# A nanobody interface on an archaeal CASTOR ACT domain

The target is an archaeal CASTOR ACT domain-containing protein, or possibly one domain of it: MKLDEFRKKVEIKASVSPKRYVIAKLKDCPASSEKVFALIKDGNEITVIAEENHGLETIEEEKSFRIVSFETKLPFELVGFLAHIATLLAEKDISIFAISAYSTDHILVKEDCLEKTLKILRADGVKIIKN

The starting binder is a nanobody (VHH): QVQLQESGGGLVQAGGSLRLSCAASGNTSGIIERGWYRQAPGKEREFVASITFRGYTKYADSVKGRFTISRDNAKNTVYLQMNSLKPEDTAVYYCAVDDINKGTVWDPYHYWGQGTQVTVSS

Modelled complex:
Amino acid sequence: MKLDEFRKKVEIKASVSPKRYVIAKLKDCPASSEKVFALIKDGNEITVIAEENHGLETIEEEKSFRIVSFETKLPFELVGFLAHIATLLAEKDISIFAISAYSTDHILVKEDCLEKTLKILRADGVKIIKN
Amino acid sequence: QVQLQESGGGLVQAGGSLRLSCAASGNTSGIIERGWYRQAPGKEREFVASITFRGYTKYADSVKGRFTISRDNAKNTVYLQMNSLKPEDTAVYYCAVDDINKGTVWDPYHYWGQGTQVTVSS
């Protein structure tokens, strides 16, 4: 399904995490923690996305991220959604860390880029959910 | 800094048409949305129409089907074609732009034109 056809039927919505997050490299797989948003084990390293006060021991980390979550269910057959979002933000020099979950996508942006990111998304017709 | 220059206002009889123009100058590289607002005497300023850098348009319910917003990116100009004008469309019409580096997503407009008067007689 092409993105333009999908957007005729479904309004794309986005929300912003109230908390700040880090992206960190771990030595070992952590015990369970409710502060962990995502964990990636790719065979070379362990990456975690976690709340800033996560309590984990990290090798190195990048701080001050916010998560922009798309609150719309994205079917697996949808083509070009992430590419579209990444292109919009790249055109305005916004760096992202992108992650796809089962039902939808998320992007992490530095907090000092958050307002610009939200403005770009709204200008693209994404509904920003007011908290 | 962005400077906005409106033109095309005037007096027109009900049922008539006008086309407003708003040319932007200065540092326009951050503009992501251009819009029209209007203010009638004794009323608060109200949204009329807008167009984003991606081409998405919005209209107030009171003008849908009668007004059309468009743009010419080469001229840094936005237009408001106003058809089937009614006496209640009488107002000062203001151009505004949303600059990516100004304001918030909830309070986006910080650059405004001086306004152009539109008067619709019955």
């Amino acid at each position: 399904m092409k993105l333009d056809e999908f957007r005729k039927k479904v309004e794309i919505k986005a929300s912003v995490s109230p908390k700040r997050y880090v992206i960190a490299k771990l030595k070992d797989c952590p015990a369970s923690s409710e502060k962990v948003f995502a964990l990636i084990k790719d065979g070379n390293e362990i990456t975690v996305i976690a709340e800033e006060n996560h309590g984990l021991e990290t090798i190195e980390e990048e701080k001050s991220f916010r998560i922009v979550s798309f609150e719309t269910k994205l079917p697996f057959e949808l083509v070009g959604f992430l590419a579209h979002i990444a292109t919009l933000l790249a055109e305005k020099d916004i760096s992202i860390f992108a992650i796809s979950a089962y039902s939808t996508d998320h992007i992490l942006v530095k907090e000092d880029c958050l307002e610009k990111t939200l403005k770009i998304l709204r200008a693209d017709g994404v509904k920003i959910i007011k908290n | 800094q962005v400077q906005l220059q409106e033109s095309g206002g005037g007096l027109v009889q009900a049922g008539g048409s006008l086309r407003l123009s708003c040319a932007a100058s200065g540092n326009t590289s951050g503009i992501i949305e251009r819009g029209w607002y209007r203010q009638a005497p004794g009323k608060e300023r109200e949204f009329v129409a807008s167009i984003t850098f991606r081409g998405y348009t919005k209209y107030a319910d009171s003008v849908k089907g009668r007004f059309t917003i468009s743009r010419d990116n080469a001229k840094n100009t936005v237009y408001l074609q106003m058809n089937s004008l009614k006496p209640e469309d009488t107002a000062v019409y203001y151009c505004a732009v949303d600059d990516i580096n100004k304001g918030t997503v909830w309070d986006p407009y910080h650059y405004w034109g001086q306004g152009t008067q539109v008067t619709v007689s019955s």

Residues are numbered sequentially along each chain, without an antibody numbering scheme. All structures and binding effects here are computed, and only experiments could confirm them.

## The site

The nanobody sits on a largely helical surface formed by target L88, K92 and the stretch from E115 to D124, followed by a loop carrying G125, I128 and K130. The surface is rich in lysine and arginine, whose side chains offer both a positive tip and a hydrocarbon stem to pack against.

In the starting model, binder E33 in CDR1 forms a salt bridge with target R122, and binder D98 in CDR3 pairs with target K119 and R122. CDR2 covers target L88, A123 and D124, while CDR3 follows the helix out to the loop. Each mutant is compared with the current lead, initially this starting nanobody.

## CDR3 and the edges of the site

W106F is predicted to leave binding about the same. The binder's tryptophan lies against target I128 and K130, and phenylalanine keeps both contacts, so a smaller aromatic ring appears sufficient. The current lead retains W106.

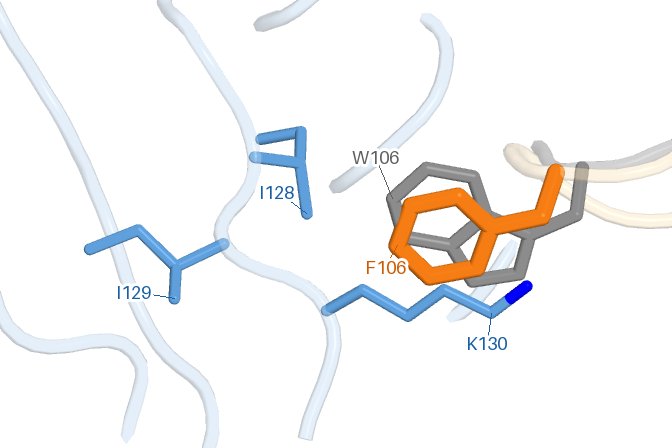
W106F beside target I128, I129 and K130, with the old side chain in gray, the new one in orange and the target residues in blue. The close-ups each come from a single predicted structure, whose polar contacts are dashed; only those that persist from model to model count as bonds in the text.

With S29D, predicted affinity holds steady. This CDR1 position only grazes target K92, whether as serine or aspartate. An acid near a lysine can form a salt bridge, but none appears here, and the substitution is not kept.

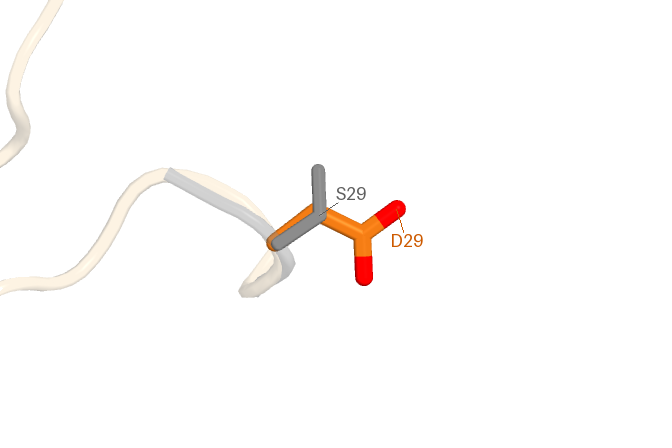
S29D, with no target residue near enough to be drawn.

N101G + K102T + T104F is predicted to impair binding. Glycine gives up the hydrogen bond from binder N101 to target K116. Position 102 still bonds to target K119 through its backbone, and F104 rests on target E115 as threonine does. The missing hydrogen bond is a plausible cost, despite new packing of binder R54 on target A123, but the three substitutions cannot be separated.

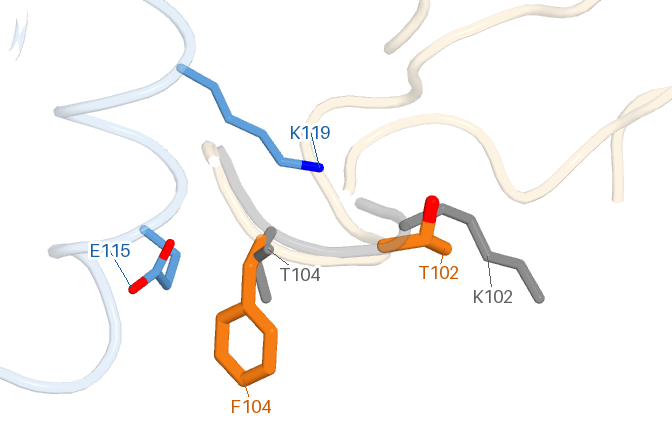
T104F and K102T with target E115 and K119.

For S29D + G103D + W106M, predicted affinity falls sharply. The mutant cannot be placed reliably on the target, so its contacts are unknown. In the current lead, binder G103 brushes target K119 and binder W106 covers target I128 and K130. Since S29D is neutral alone, suspicion falls on CDR3, where aspartate may restrict the backbone and methionine lacks a flat packing face.

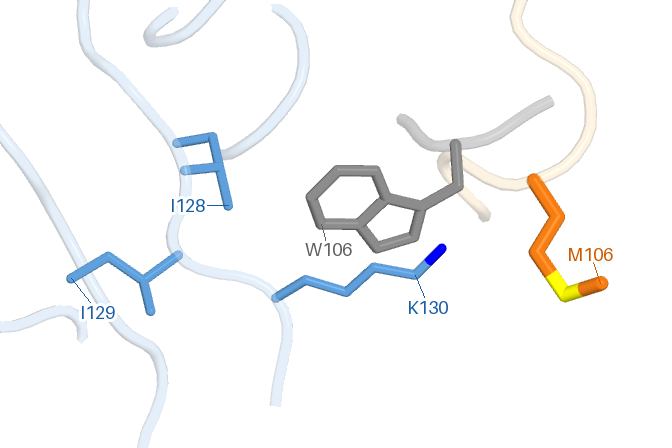
W106M near target I128, I129 and K130, with the mutant superimposed on the earlier design's pose.

F53L + K102L + W106F is expected to make little difference to affinity. Binder F53 packs against target L88, K92 and A123, whereas leucine only skims K92. Binder L102 keeps the backbone bond to target K119, and F106 still covers the target loop. New contacts from binder R54 to target A123 and binder V105 to target I128 may offset the loss. The current lead is unchanged.

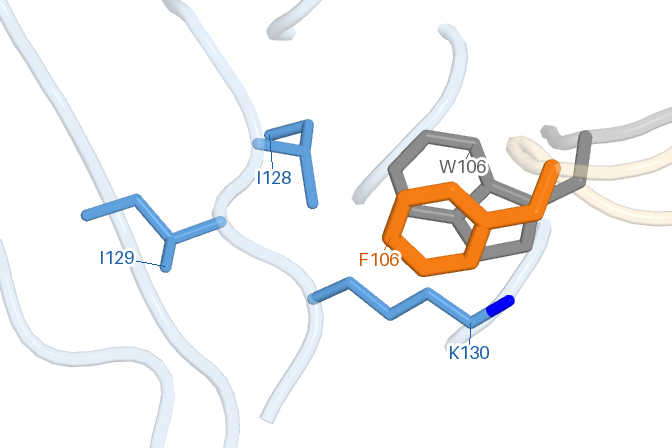
W106F against target I128, I129 and K130.

## Along the helix, from target E115 to D124

I32M + I100D + P108K is predicted to bind much more weakly, and yields no dependable model of the complex. All three original side chains pack on the target: I32 on K119 and A123, I100 on K92, K116 and I120, and P108 on R122. The target lysines around binder I100 might seem to invite aspartate, but their stems and target I120 probably suit a nonpolar group. A binder lysine beside target R122 could also be repelled.

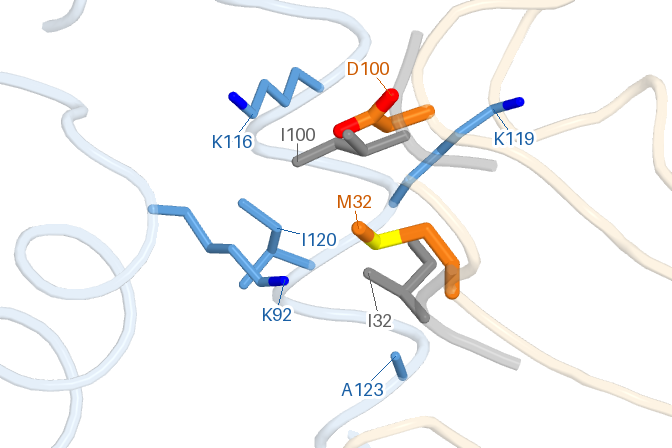
I32M and I100D among target K92, K116, K119, I120 and A123.

G103E is expected to reduce affinity severely. The binder's glycine makes only glancing contact with target K119, yet replacing it leaves no well-defined binding mode, so lost contacts do not explain the result. Glycine can adopt backbone angles that other residues disfavor, and CDR3 may need them here. Crowding, or repulsion from target E115, is also possible. Any of these could apply to the earlier mutant containing G103D.

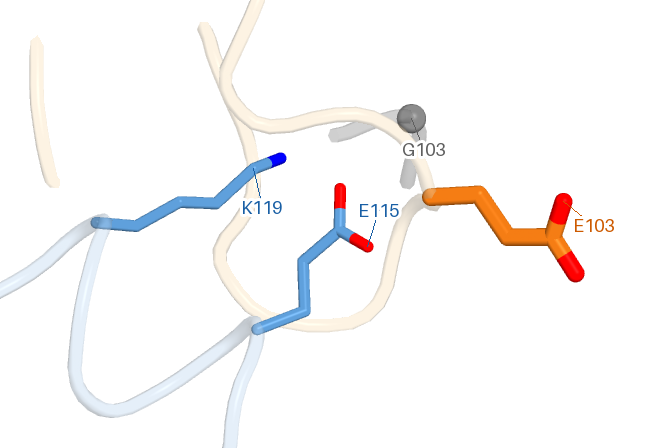
G103E with target E115 and K119.

Predicted affinity falls steeply with I100V + N101K + T104Y, and the bound arrangement becomes uncertain. Valine shortens the side chain that reaches target K92, K116 and I120. Lysine puts a positive charge where binder N101 hydrogen-bonds to target K116, and tyrosine adds bulk over target E115. Both mutants so far that replace N101 and make position 104 aromatic fare poorly, though neither shows which change matters.

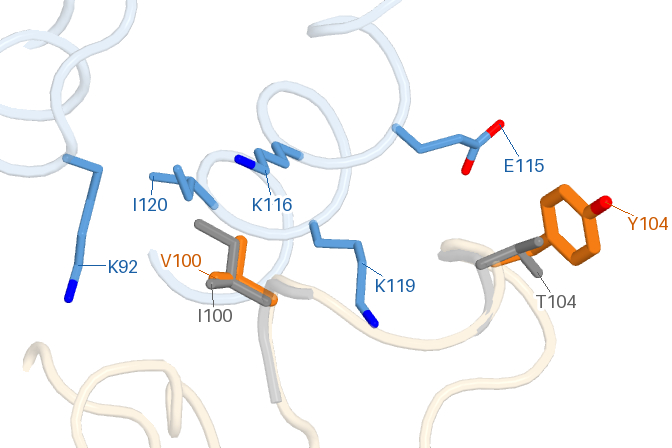
I100V and T104Y alongside target K92, E115, K116, K119 and I120.

R54Y + D99Q + P108D is predicted to impair binding greatly. In the current lead, binder R54 packs on target L88 and forms a salt bridge with target D124, the backbone of binder D99 bonds to target K119, and binder P108 leans on target R122. With no trustworthy structure for the mutant, a poorly fitting tyrosine cannot be distinguished from a change in the shape of CDR3.

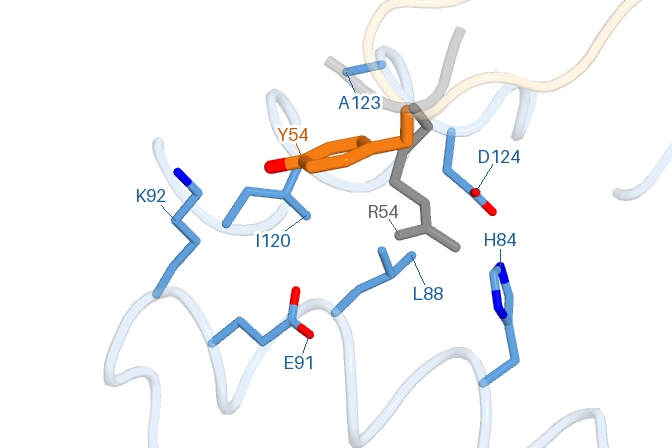
R54Y and nearby target residues, including L88, E91, K92 and D124.

D98G leaves predicted affinity essentially unchanged. Glycine loses the salt bridges to target K119 and R122, binder V105 loses its backbone bond to that arginine, and binder K58 brings a like charge near it. In return, binder I100 gains a backbone bond to target K119 and binder R54 packs on target A123. These gains may compensate, or the salt bridges may be worth little, as often happens when water competes for the charges. D98 stays in the current lead.

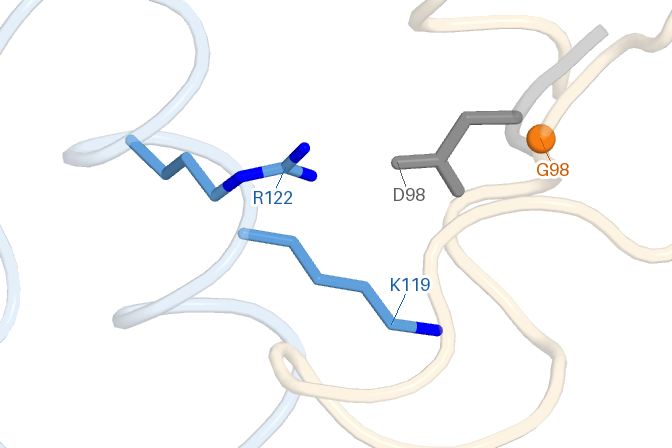
D98G with target K119 and R122.

## The target loop and neighboring R122

W106Y is predicted to bind more weakly. Tyrosine keeps the contact with target K130 but loses the one with target I128. Phenylalanine holds both, so the smaller ring is unlikely to be the cause. The added hydroxyl, which favors water or a polar partner, may draw the ring away from the isoleucine.

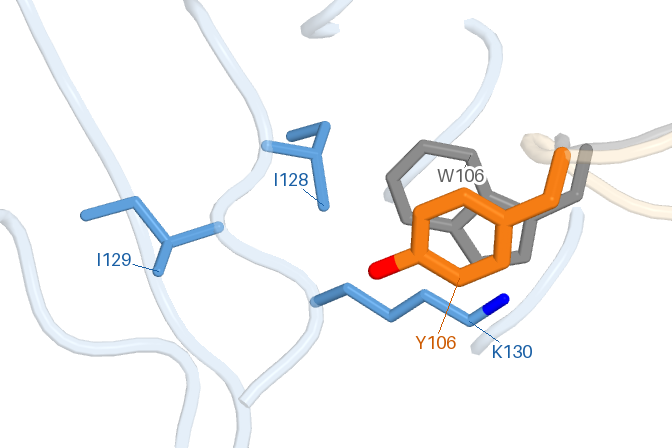
W106Y next to target I128, I129 and K130.

E33Y is expected to reduce affinity. The salt bridge to target R122 disappears, the tyrosine finds no lasting contact, and binder P108 also stops packing on that arginine. Comparison with D98G suggests that salt bridges to the same residue can differ in value, with binder E33 perhaps holding the arginine in place for its other partners.

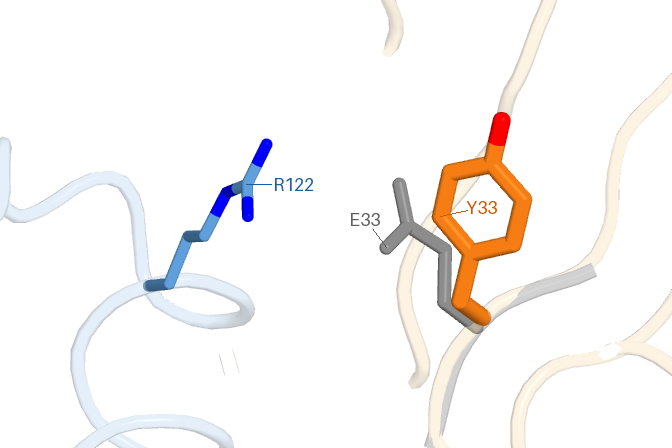
E33Y with target R122.

## CDR2 and the surface around target A123 and D124

S29E + Y56K + I100Q is predicted to bind far more weakly, with no convincing placement on the target. Binder S29 has little contact to lose, but binder Y56 lies over target D124 and G125 and hydrogen-bonds to the D124 backbone. Glutamine also makes position 100 polar where isoleucine meets target I120. Either loss could matter. Every I100 replacement so far accompanies a large predicted decline, though always alongside other substitutions.

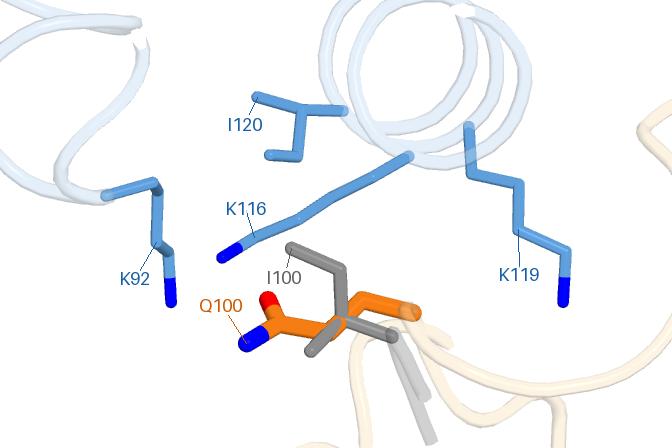
I100Q among target K92, K116, K119 and I120.

T52L + F53L + D98S brings a large fall in predicted affinity, and its contacts cannot be assigned reliably. Earlier mutants tolerate F53L and the loss of the D98 side chain, which points tentatively to T52L. Binder T52 sits against target A123 and bonds to its backbone, whereas leucine cannot make that bond and may be too large. Separately tolerable losses could also add up.

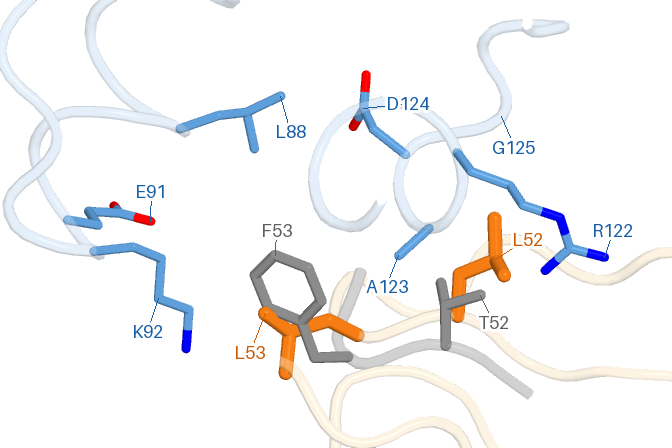
F53L and T52L facing target residues that include L88, K92, A123 and D124.

With R54S, predicted affinity rises substantially, and this mutant becomes the current lead. Serine gives up the salt bridge to target D124 and only lightly touches that residue and target L88. Elsewhere, binder I32 now packs on target I120, binder E33 on target A123 and binder F53 on target E91, while target A123 loses its hydrogen bond with binder T52 and its packing with binder F53. One reading is that the long arginine obstructs a better overall fit, at a cost greater than its salt bridge repays.

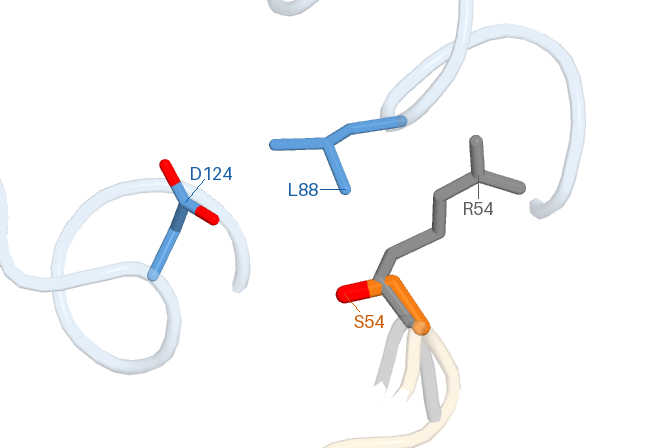
R54S near target L88 and D124, with the old binder superimposed on the new pose.

On this S54 background, F53I + T57L + K102R is predicted to impair binding. Binder F53 now spans target L88, E91, K92 and I120, whereas isoleucine makes only marginal contact with K92 and A123. Position 57 has no persistent contact either way, and position 102 keeps its backbone bond. Binder T52 regains its hydrogen bond and Y56 and D98 add packing, but the new I32 and E33 contacts vanish, along with a bond from binder K58 to the target A123 backbone. Losing the ring is a plausible cause, although it is not isolated and an earlier mutant tolerates leucine there.

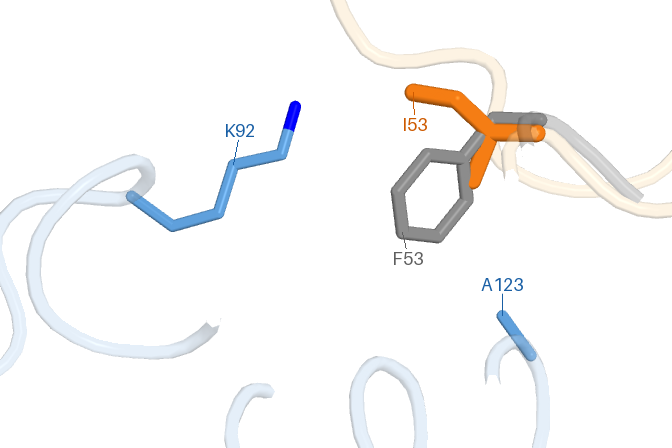
F53I near target K92 and A123, with the old binder overlaid on the new pose.

## Around target R122 and A123

P108D is expected to reduce affinity. Proline packs on target R122, while aspartate makes no stable contact despite its complementary charge. Binder I32 also loses its packing on target I120. The substitution seems to give up packing without gaining a salt bridge.

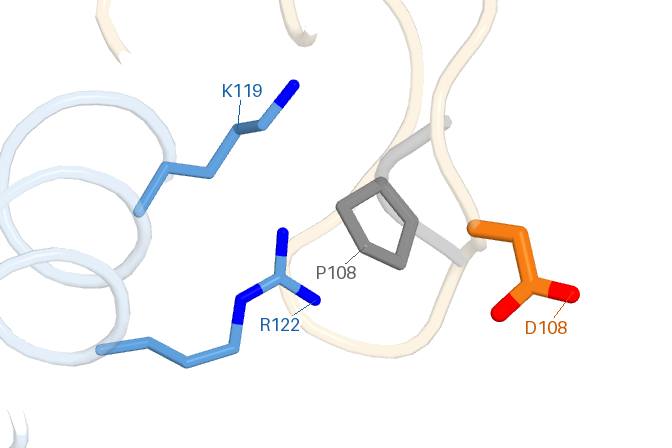
P108D with target K119 and R122.

G30D + T52G + P108D is predicted to improve binding and becomes the current lead. Neither binder D30 nor D108 holds a contact with the target, and G52 scarcely reaches target A123, where threonine packs. Around it, binder F53 regains target A123, binder S54 hydrogen-bonds to target D124, and binder Y56 reaches target R7. The contacts of binder I32 with target I120, binder F53 with target E91 and binder K58 with the target A123 backbone are lost.

Removing the threonine side chain may let CDR2 settle differently, which would fit the poor showing of the mutant containing T52L. The added acids might also attract this basic surface from a distance. Since P108D alone is unfavorable, the other substitutions apparently outweigh or alter its effect, but neither can be credited individually.

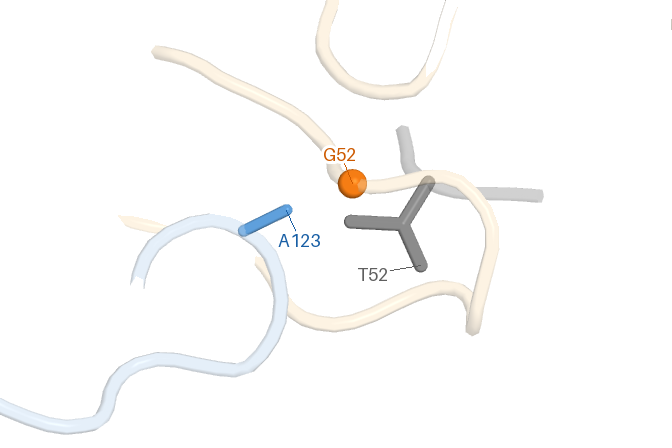
T52G beside target A123.

## What the target asks of a binder

The best design overall carries G30D + T52G + R54S + P108D and is predicted to bind far more tightly than the starting nanobody, with a confidently modelled interface.

Its sequence is: QVQLQESGGGLVQAGGSLRLSCAASGNTSDIIERGWYRQAPGKEREFVASIGFSGYTKYADSVKGRFTISRDNAKNTVYLQMNSLKPEDTAVYYCAVDDINKGTVWDDYHYWGQGTQVTVSS

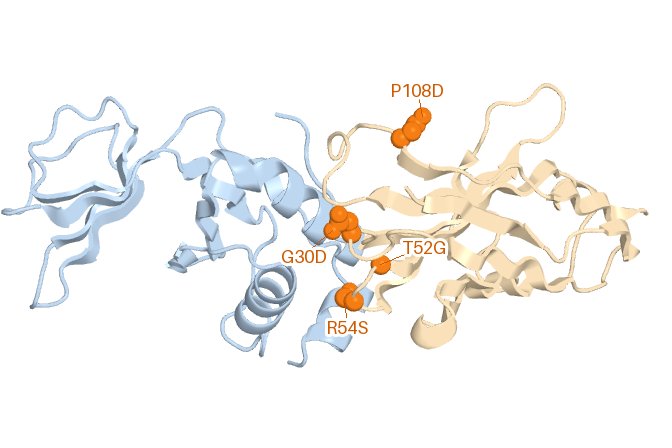
The whole final complex, with the target in pale blue, the binder in pale orange and the side chains that differ from the start as orange spheres.

The predictions favor a CDR3 that combines backbone hydrogen bonds with nonpolar packing. Binder positions 99 and 102 bond to target K119 through the backbone, and binder V105, never varied, does so to target E115 and R122 while packing along the helix. Position 103 is best left as glycine, and position 106 suits tryptophan or phenylalanine over target I128 and K130. Keeping binder I100, N101 and T104 is also favored, though that evidence comes only from combined substitutions.

In CDR1, the predictions favor glutamate at 33 opposite target R122, whereas the salt bridges of D98 in CDR3 appear dispensable. In CDR2, they favor aromatic residues at 53 and 56 with small neighbors. Serine at 54 has the clearest support, while the case for glycine at 52 and for the two rings rests on combinations.

The changes to avoid are an acid at binder position 103, tyrosine at 33 or 106, arginine at 54, and probably a polar residue at 100 or a bulky one at 52. On this charged surface, predicted affinity seems to depend more on how the loops fit than on placing an opposite charge beside every charged target residue.